Student: The target is a DUF736 domain-containing protein from Sphingopyxis: MIIGTLTGSASHGFSGMIETVAYQAHITLESLPDFGGEDDPDWRILVGNPANEAEIGAGWNRTLAGHPYIEIMIDDPGLPAPLYAHLTQRLPDKRKYSIRWIRGDDGE

The starting minibinder is: QNLSPVKVSLINEKGEEVEVEVKEVSKKGKKYLILLVLTNKNGDEGLELFEAKAKDEKEALEIGEAIAKIVAKEVGAKVYVREQ

Tutor: All structures and changes in binding here are predicted, not measured.

Student: What is the expected effect of the binder mutations G46A and V75W?

Tutor: They are expected to diminish binding. G46 in strand 4 and V75 in a loop both graze target R90. Both grow, and the mutant cannot be placed reliably, leaving the cause unclear.

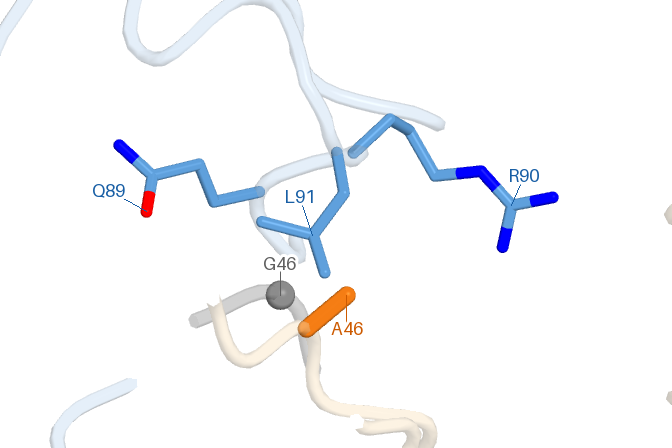
G46A beside target Q89, R90 and L91, with the old side chain gray, the new one orange and target residues blue. Each close-up shows one of several predicted models, with close polar atoms joined by dashes; a bond that most other predictions lack is treated as absent in the text.

Student: What's the binding outcome of L10M, L49I and V75W?

Tutor: A predicted improvement, making this the parent sequence. The binder shifts: I49 in strand 4 keeps leucine's contacts with target Y69 and H86 and adds a backbone hydrogen bond to R100, which M10 in strand 1 now brushes. W75 rests against target L91, plausibly a good hydrophobic match, though no mutation can be credited alone.

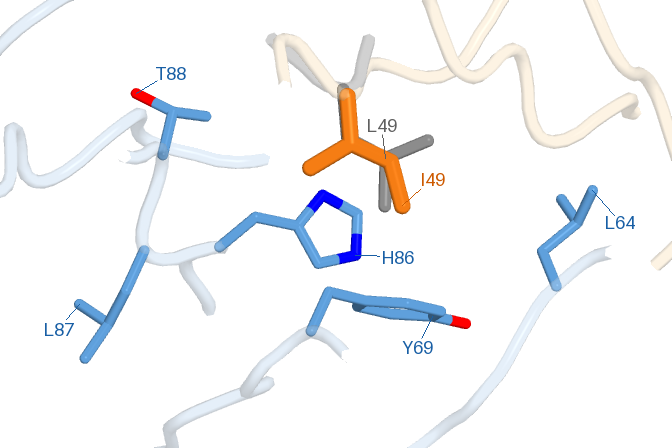
L49I among target L64, Y69, H86 and T88.

Student: By your estimate, do E45Q and G46A strengthen, weaken or preserve binding?

Tutor: They weaken it, by this estimate. Both positions lightly touch target Q89 and L91. Q45 also skims H67, and A46 presses closer to L91. These contacts don't explain the loss.

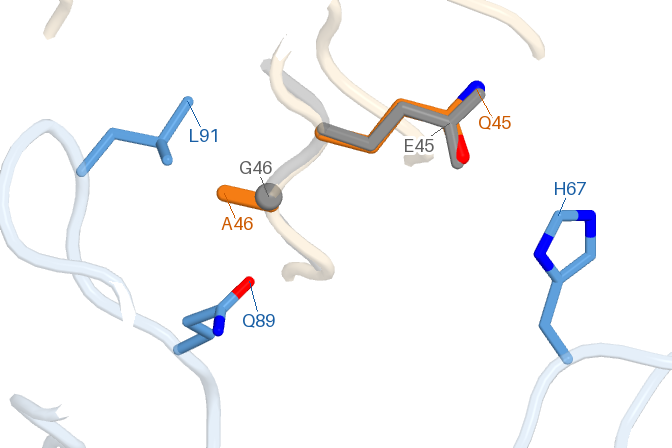
E45Q and G46A near target H67, Q89 and L91.

Student: What should I expect from E17D, V37T and R82N?

Tutor: Much weaker predicted binding, with no dependable pose. In the parent sequence, E17 meets target I2, V37 meets H67, and R82 lies against L64 while hydrogen bonding to T63 and Y69. Shortening two side chains and making valine polar may undermine those contacts.

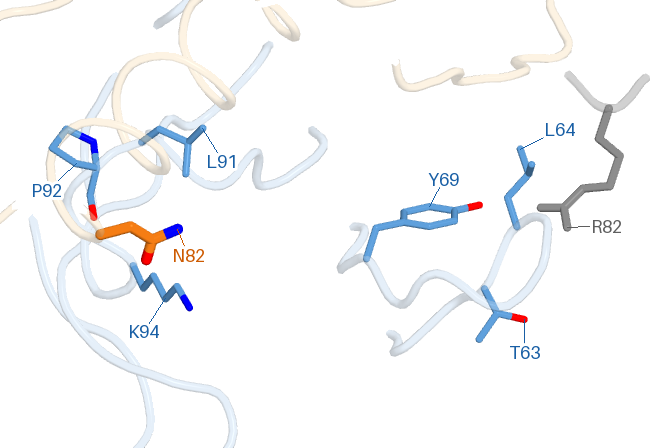
R82N, laid onto the earlier pose, near target T63, L64 and Y69.

Student: How do G15Y and E45I turn out?

Tutor: A large predicted reduction, and the placement becomes uncertain. G15 in strand 2 sits by target R90, where a ring may not fit, while isoleucine removes a polar group near target Q89.

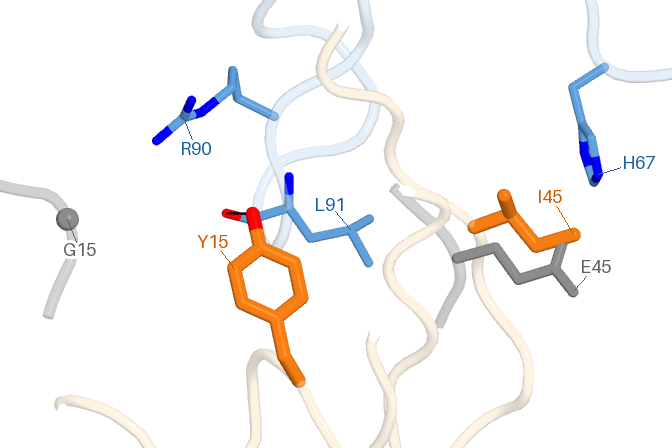
E45I and G15Y near target H67, R90 and L91.

Student: What's your estimate for M10D, K31Y, L38Y and L47Y?

Tutor: They weaken the modelled binding greatly. The tyrosines find partners on the target: Y31 meets R103, Y38 meets L91, and Y47 meets H67 and P68. But D10 loses touch, the binder shifts, and backbone hydrogen bonds from positions 47 and 9 to target Q89 and R100 disappear. Those bonds may outweigh the added aromatic contact.

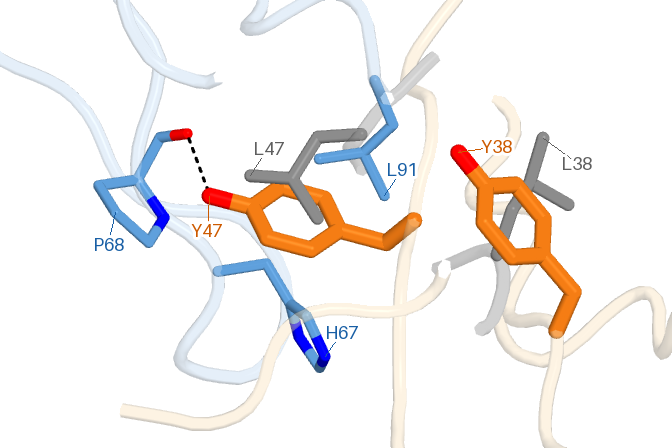
L47Y and L38Y with target H67, P68 and L91.

Student: What effect is expected from M10K and E51P?

Tutor: Binding is expected to diminish. K10 no longer reaches target R100, and neighboring S9 loses its backbone bond there. P51 still skims target I102 but leaves H86. Proline lacks a backbone NH and may disturb strand 4.

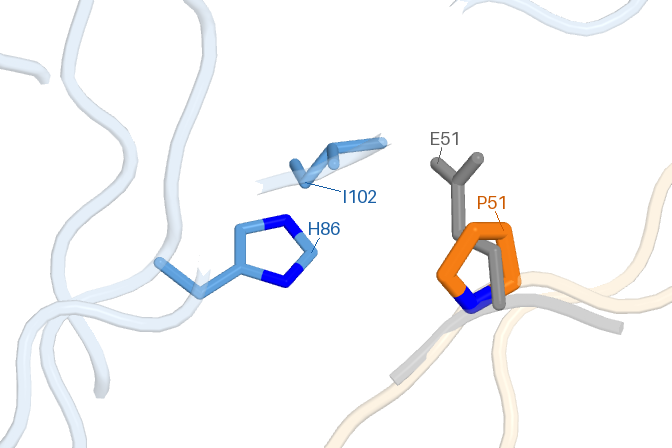
E51P near target H86 and I102.

Student: And the outcome of G46A with R82Y?

Tutor: A computed improvement, so both join the parent sequence. A46 now nestles against target R90 and L91, and binder G15 gains a backbone bond to R90. Y82 in strand 5 gives up arginine's hydrogen bonds but stays on target L64, a suitable partner for a ring. G46A also appears in two earlier losing mutants, so its companions evidently matter.

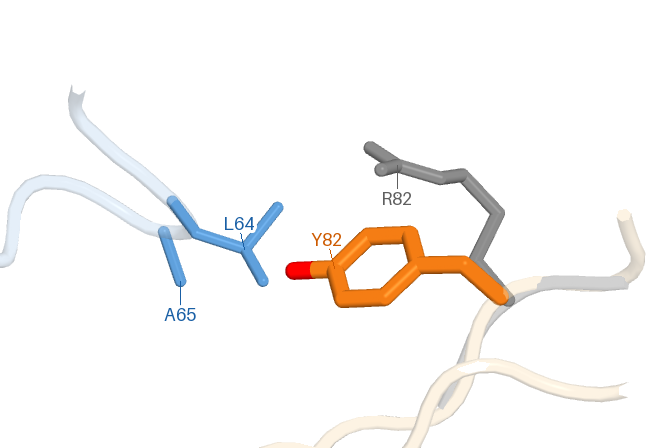
R82Y near target L64 and A65, with the old binder laid onto the new pose.

Student: Would I11F, L47K, E48V and I49W strengthen or weaken binding?

Tutor: Weaken it sharply, by this estimate, with no trustworthy pose. In the parent sequence, I11 contacts target I2 and R90, L47 contacts H67 and T88, E48 forms a salt bridge with R100, and I49 fits against L64, Y69 and T88. Added bulk and altered charges probably disrupt this core.

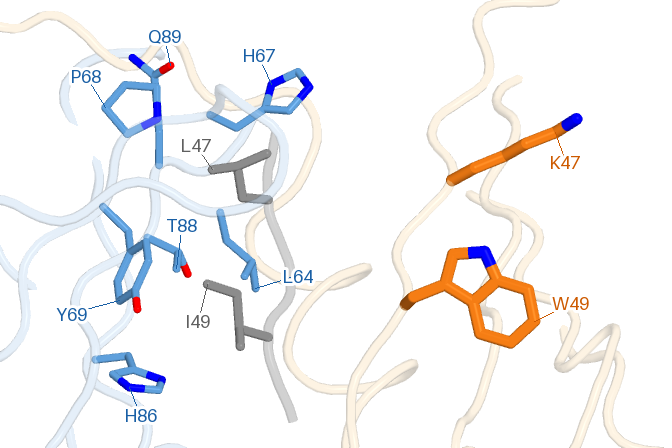
I49W and L47K, laid onto the earlier pose, near target H67, Y69 and T88.

Student: What do you expect from K14E, N40D, L61K and I70E?

Tutor: They are expected to enhance binding, and all four carry forward. Loop position 14 still grazes target P92, position 40 still lies against L91, and helix positions 61 and 70 make no lasting target contact. The contacts offer no explanation, though new acidic groups might suit nearby target R90 and K94.

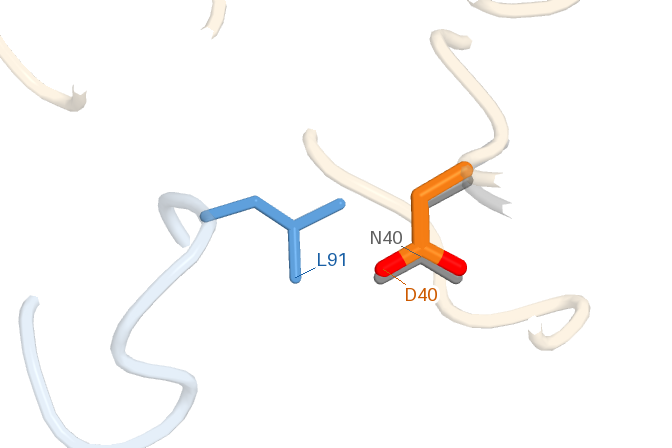
N40D beside target L91.

Student: What comes of S9Y, M10W and Y82D?

Tutor: A large predicted reduction, without a reliable pose. Large rings may crowd strand 1, where S9 touches target I2 and bonds to R100. Aspartate also puts a charge against hydrophobic target L64.

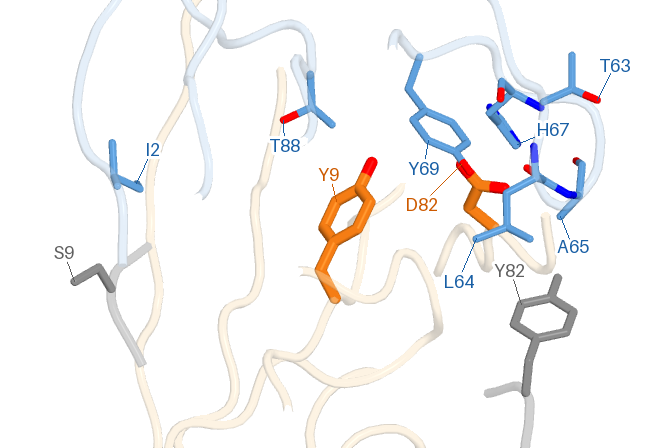
S9Y and Y82D, laid onto the earlier pose, near target I2, L64 and A65.

Student: How would you judge N12Q and E17D?

Tutor: They weaken binding greatly, by this estimate, and the pose becomes doubtful. N12 only brushes target L91, while E17 in strand 2 leans on I2. Both mutants containing E17D fare badly, hinting that its reach matters, but it is never tested alone.

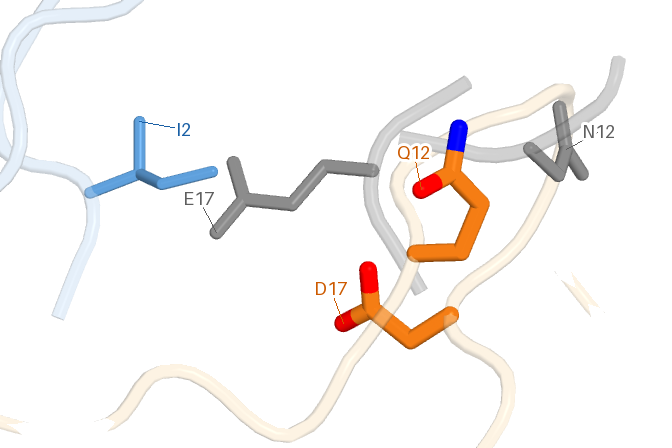
N12Q and E17D, laid onto the earlier pose, near target I2.

Student: What is the likely effect of K31F, E45W and E51D?

Tutor: Binding is expected to fall steeply, with no settled placement. K31 has no lasting contact and E51 only skims target I102 and R103. E45 now hydrogen bonds to target H67, making its bulky replacement a plausible culprit.

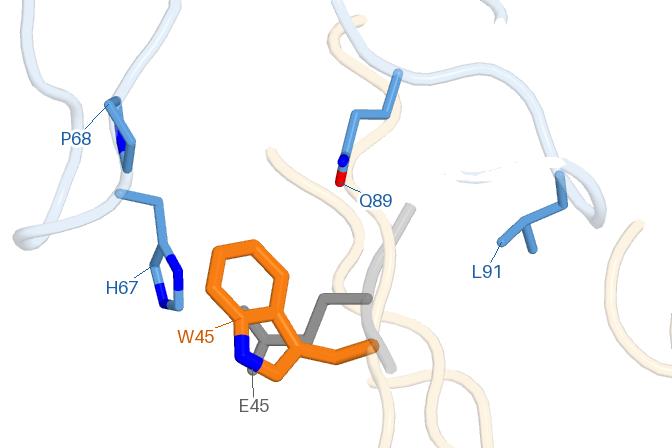
E45W near target H67, P68, Q89 and L91.

Student: What's the outcome of D44T, E45D, E48S and Y82F?

Tutor: A large computed reduction. D45 still bonds to target H67 and F82 still covers L64. However, T44 and S48 in strand 4 lose the salt bridges to target K94 and R100, although serine retains a hydrogen bond. Binder L47 also loses its backbone pairing with target Q89. Charge and pairing may both matter.

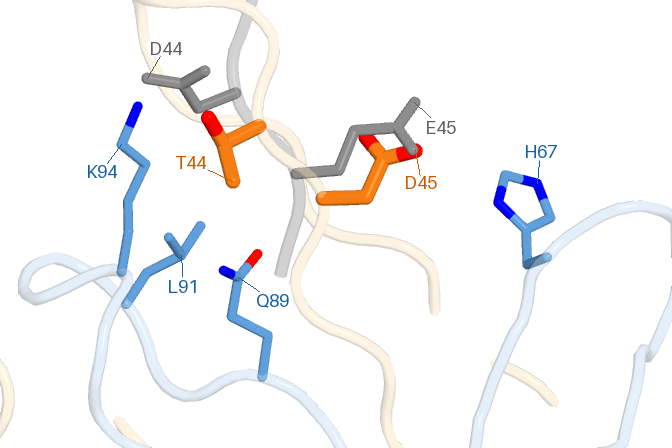
D44T and E45D near target H67, L91 and K94.

Student: Where does your estimate put I11S and E45D?

Tutor: Far weaker in predicted binding, with an uncertain pose. Serine removes the hydrophobic bulk that strand 1 sets against target I2 and R90. Aspartate can reach target H67 in the previous mutant, so I suspect I11S more.

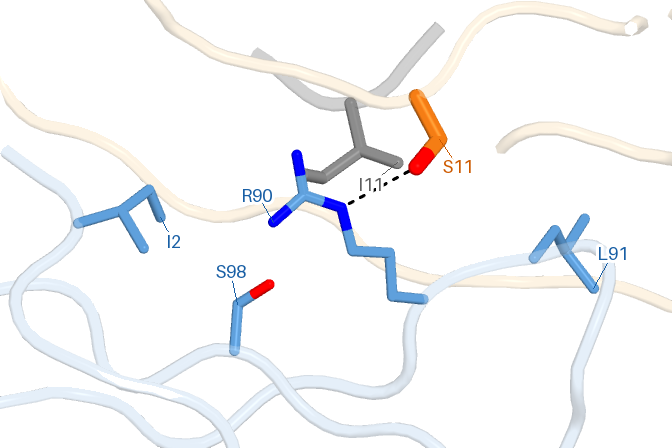
I11S near target I2, R90 and L91.

Student: What should E13Q, E14A and E48Q do?

Tutor: They are expected to diminish binding. Loop positions 13 and 14 still brush target P92, while Q48 trades the salt bridge with R100 for a hydrogen bond. Removing negative charge beside this basic surface is a plausible cause.

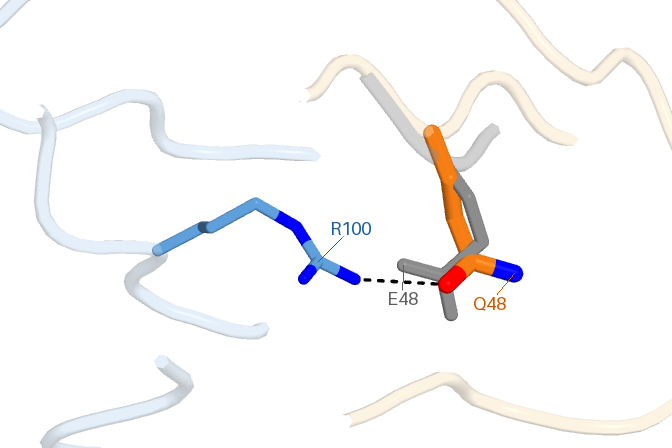
E48Q beside target R100.

Student: What results from I11Q, E17V and L35W?

Tutor: A large predicted reduction, with no credible pose. Both I11 and E17, which contact target I2, are replaced, and tryptophan may be too big where L35 in strand 3 meets target L64.

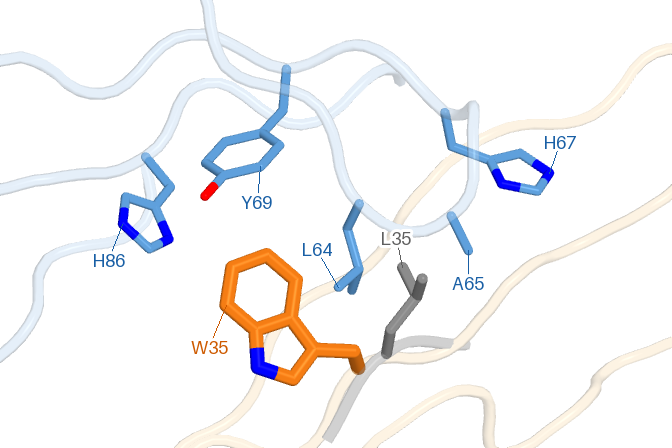
L35W near target L64, H67 and Y69.

Student: Which design is best overall?

Tutor: The one carrying L10M, K14E, N40D, G46A, L49I, L61K, I70E, V75W and R82Y. It has a confidently modelled interface and far better predicted binding than the start: QNLSPVKVSMINEEGEEVEVEVKEVSKKGKKYLILLVLTDKNGDEALEIFEAKAKDEKEAKEIGEAIAKEVAKEWGAKVYVYEQ

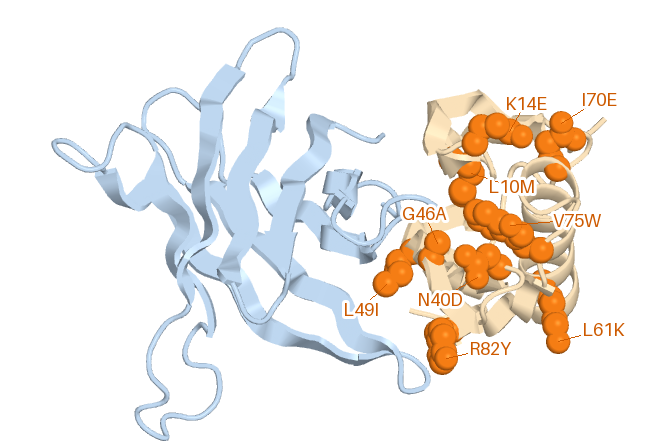
The final complex, with the target pale blue, the binder pale orange and changed side chains as orange spheres.

Student: What does this target want from a binder?

Tutor: The predictions favor an intact strand 4, with L47 backbone bonded to target T88 and Q89, and I49 to R100. Aliphatic side chains suit both positions, as they do position 11 against target I2 and R90. Acidic D44 and E48 complement target K94 and R100, and E45 bonds to H67. Binder L33, L35 and Y82 cover target L64, while A46 and W75 meet L91.

Mutants fare worse when they remove those salt bridges, make position 11 polar, shorten E17, or put large rings at 9, 15, 35, 45, 47 or 49. Since the mutations always come in groups, each individual preference remains an inference.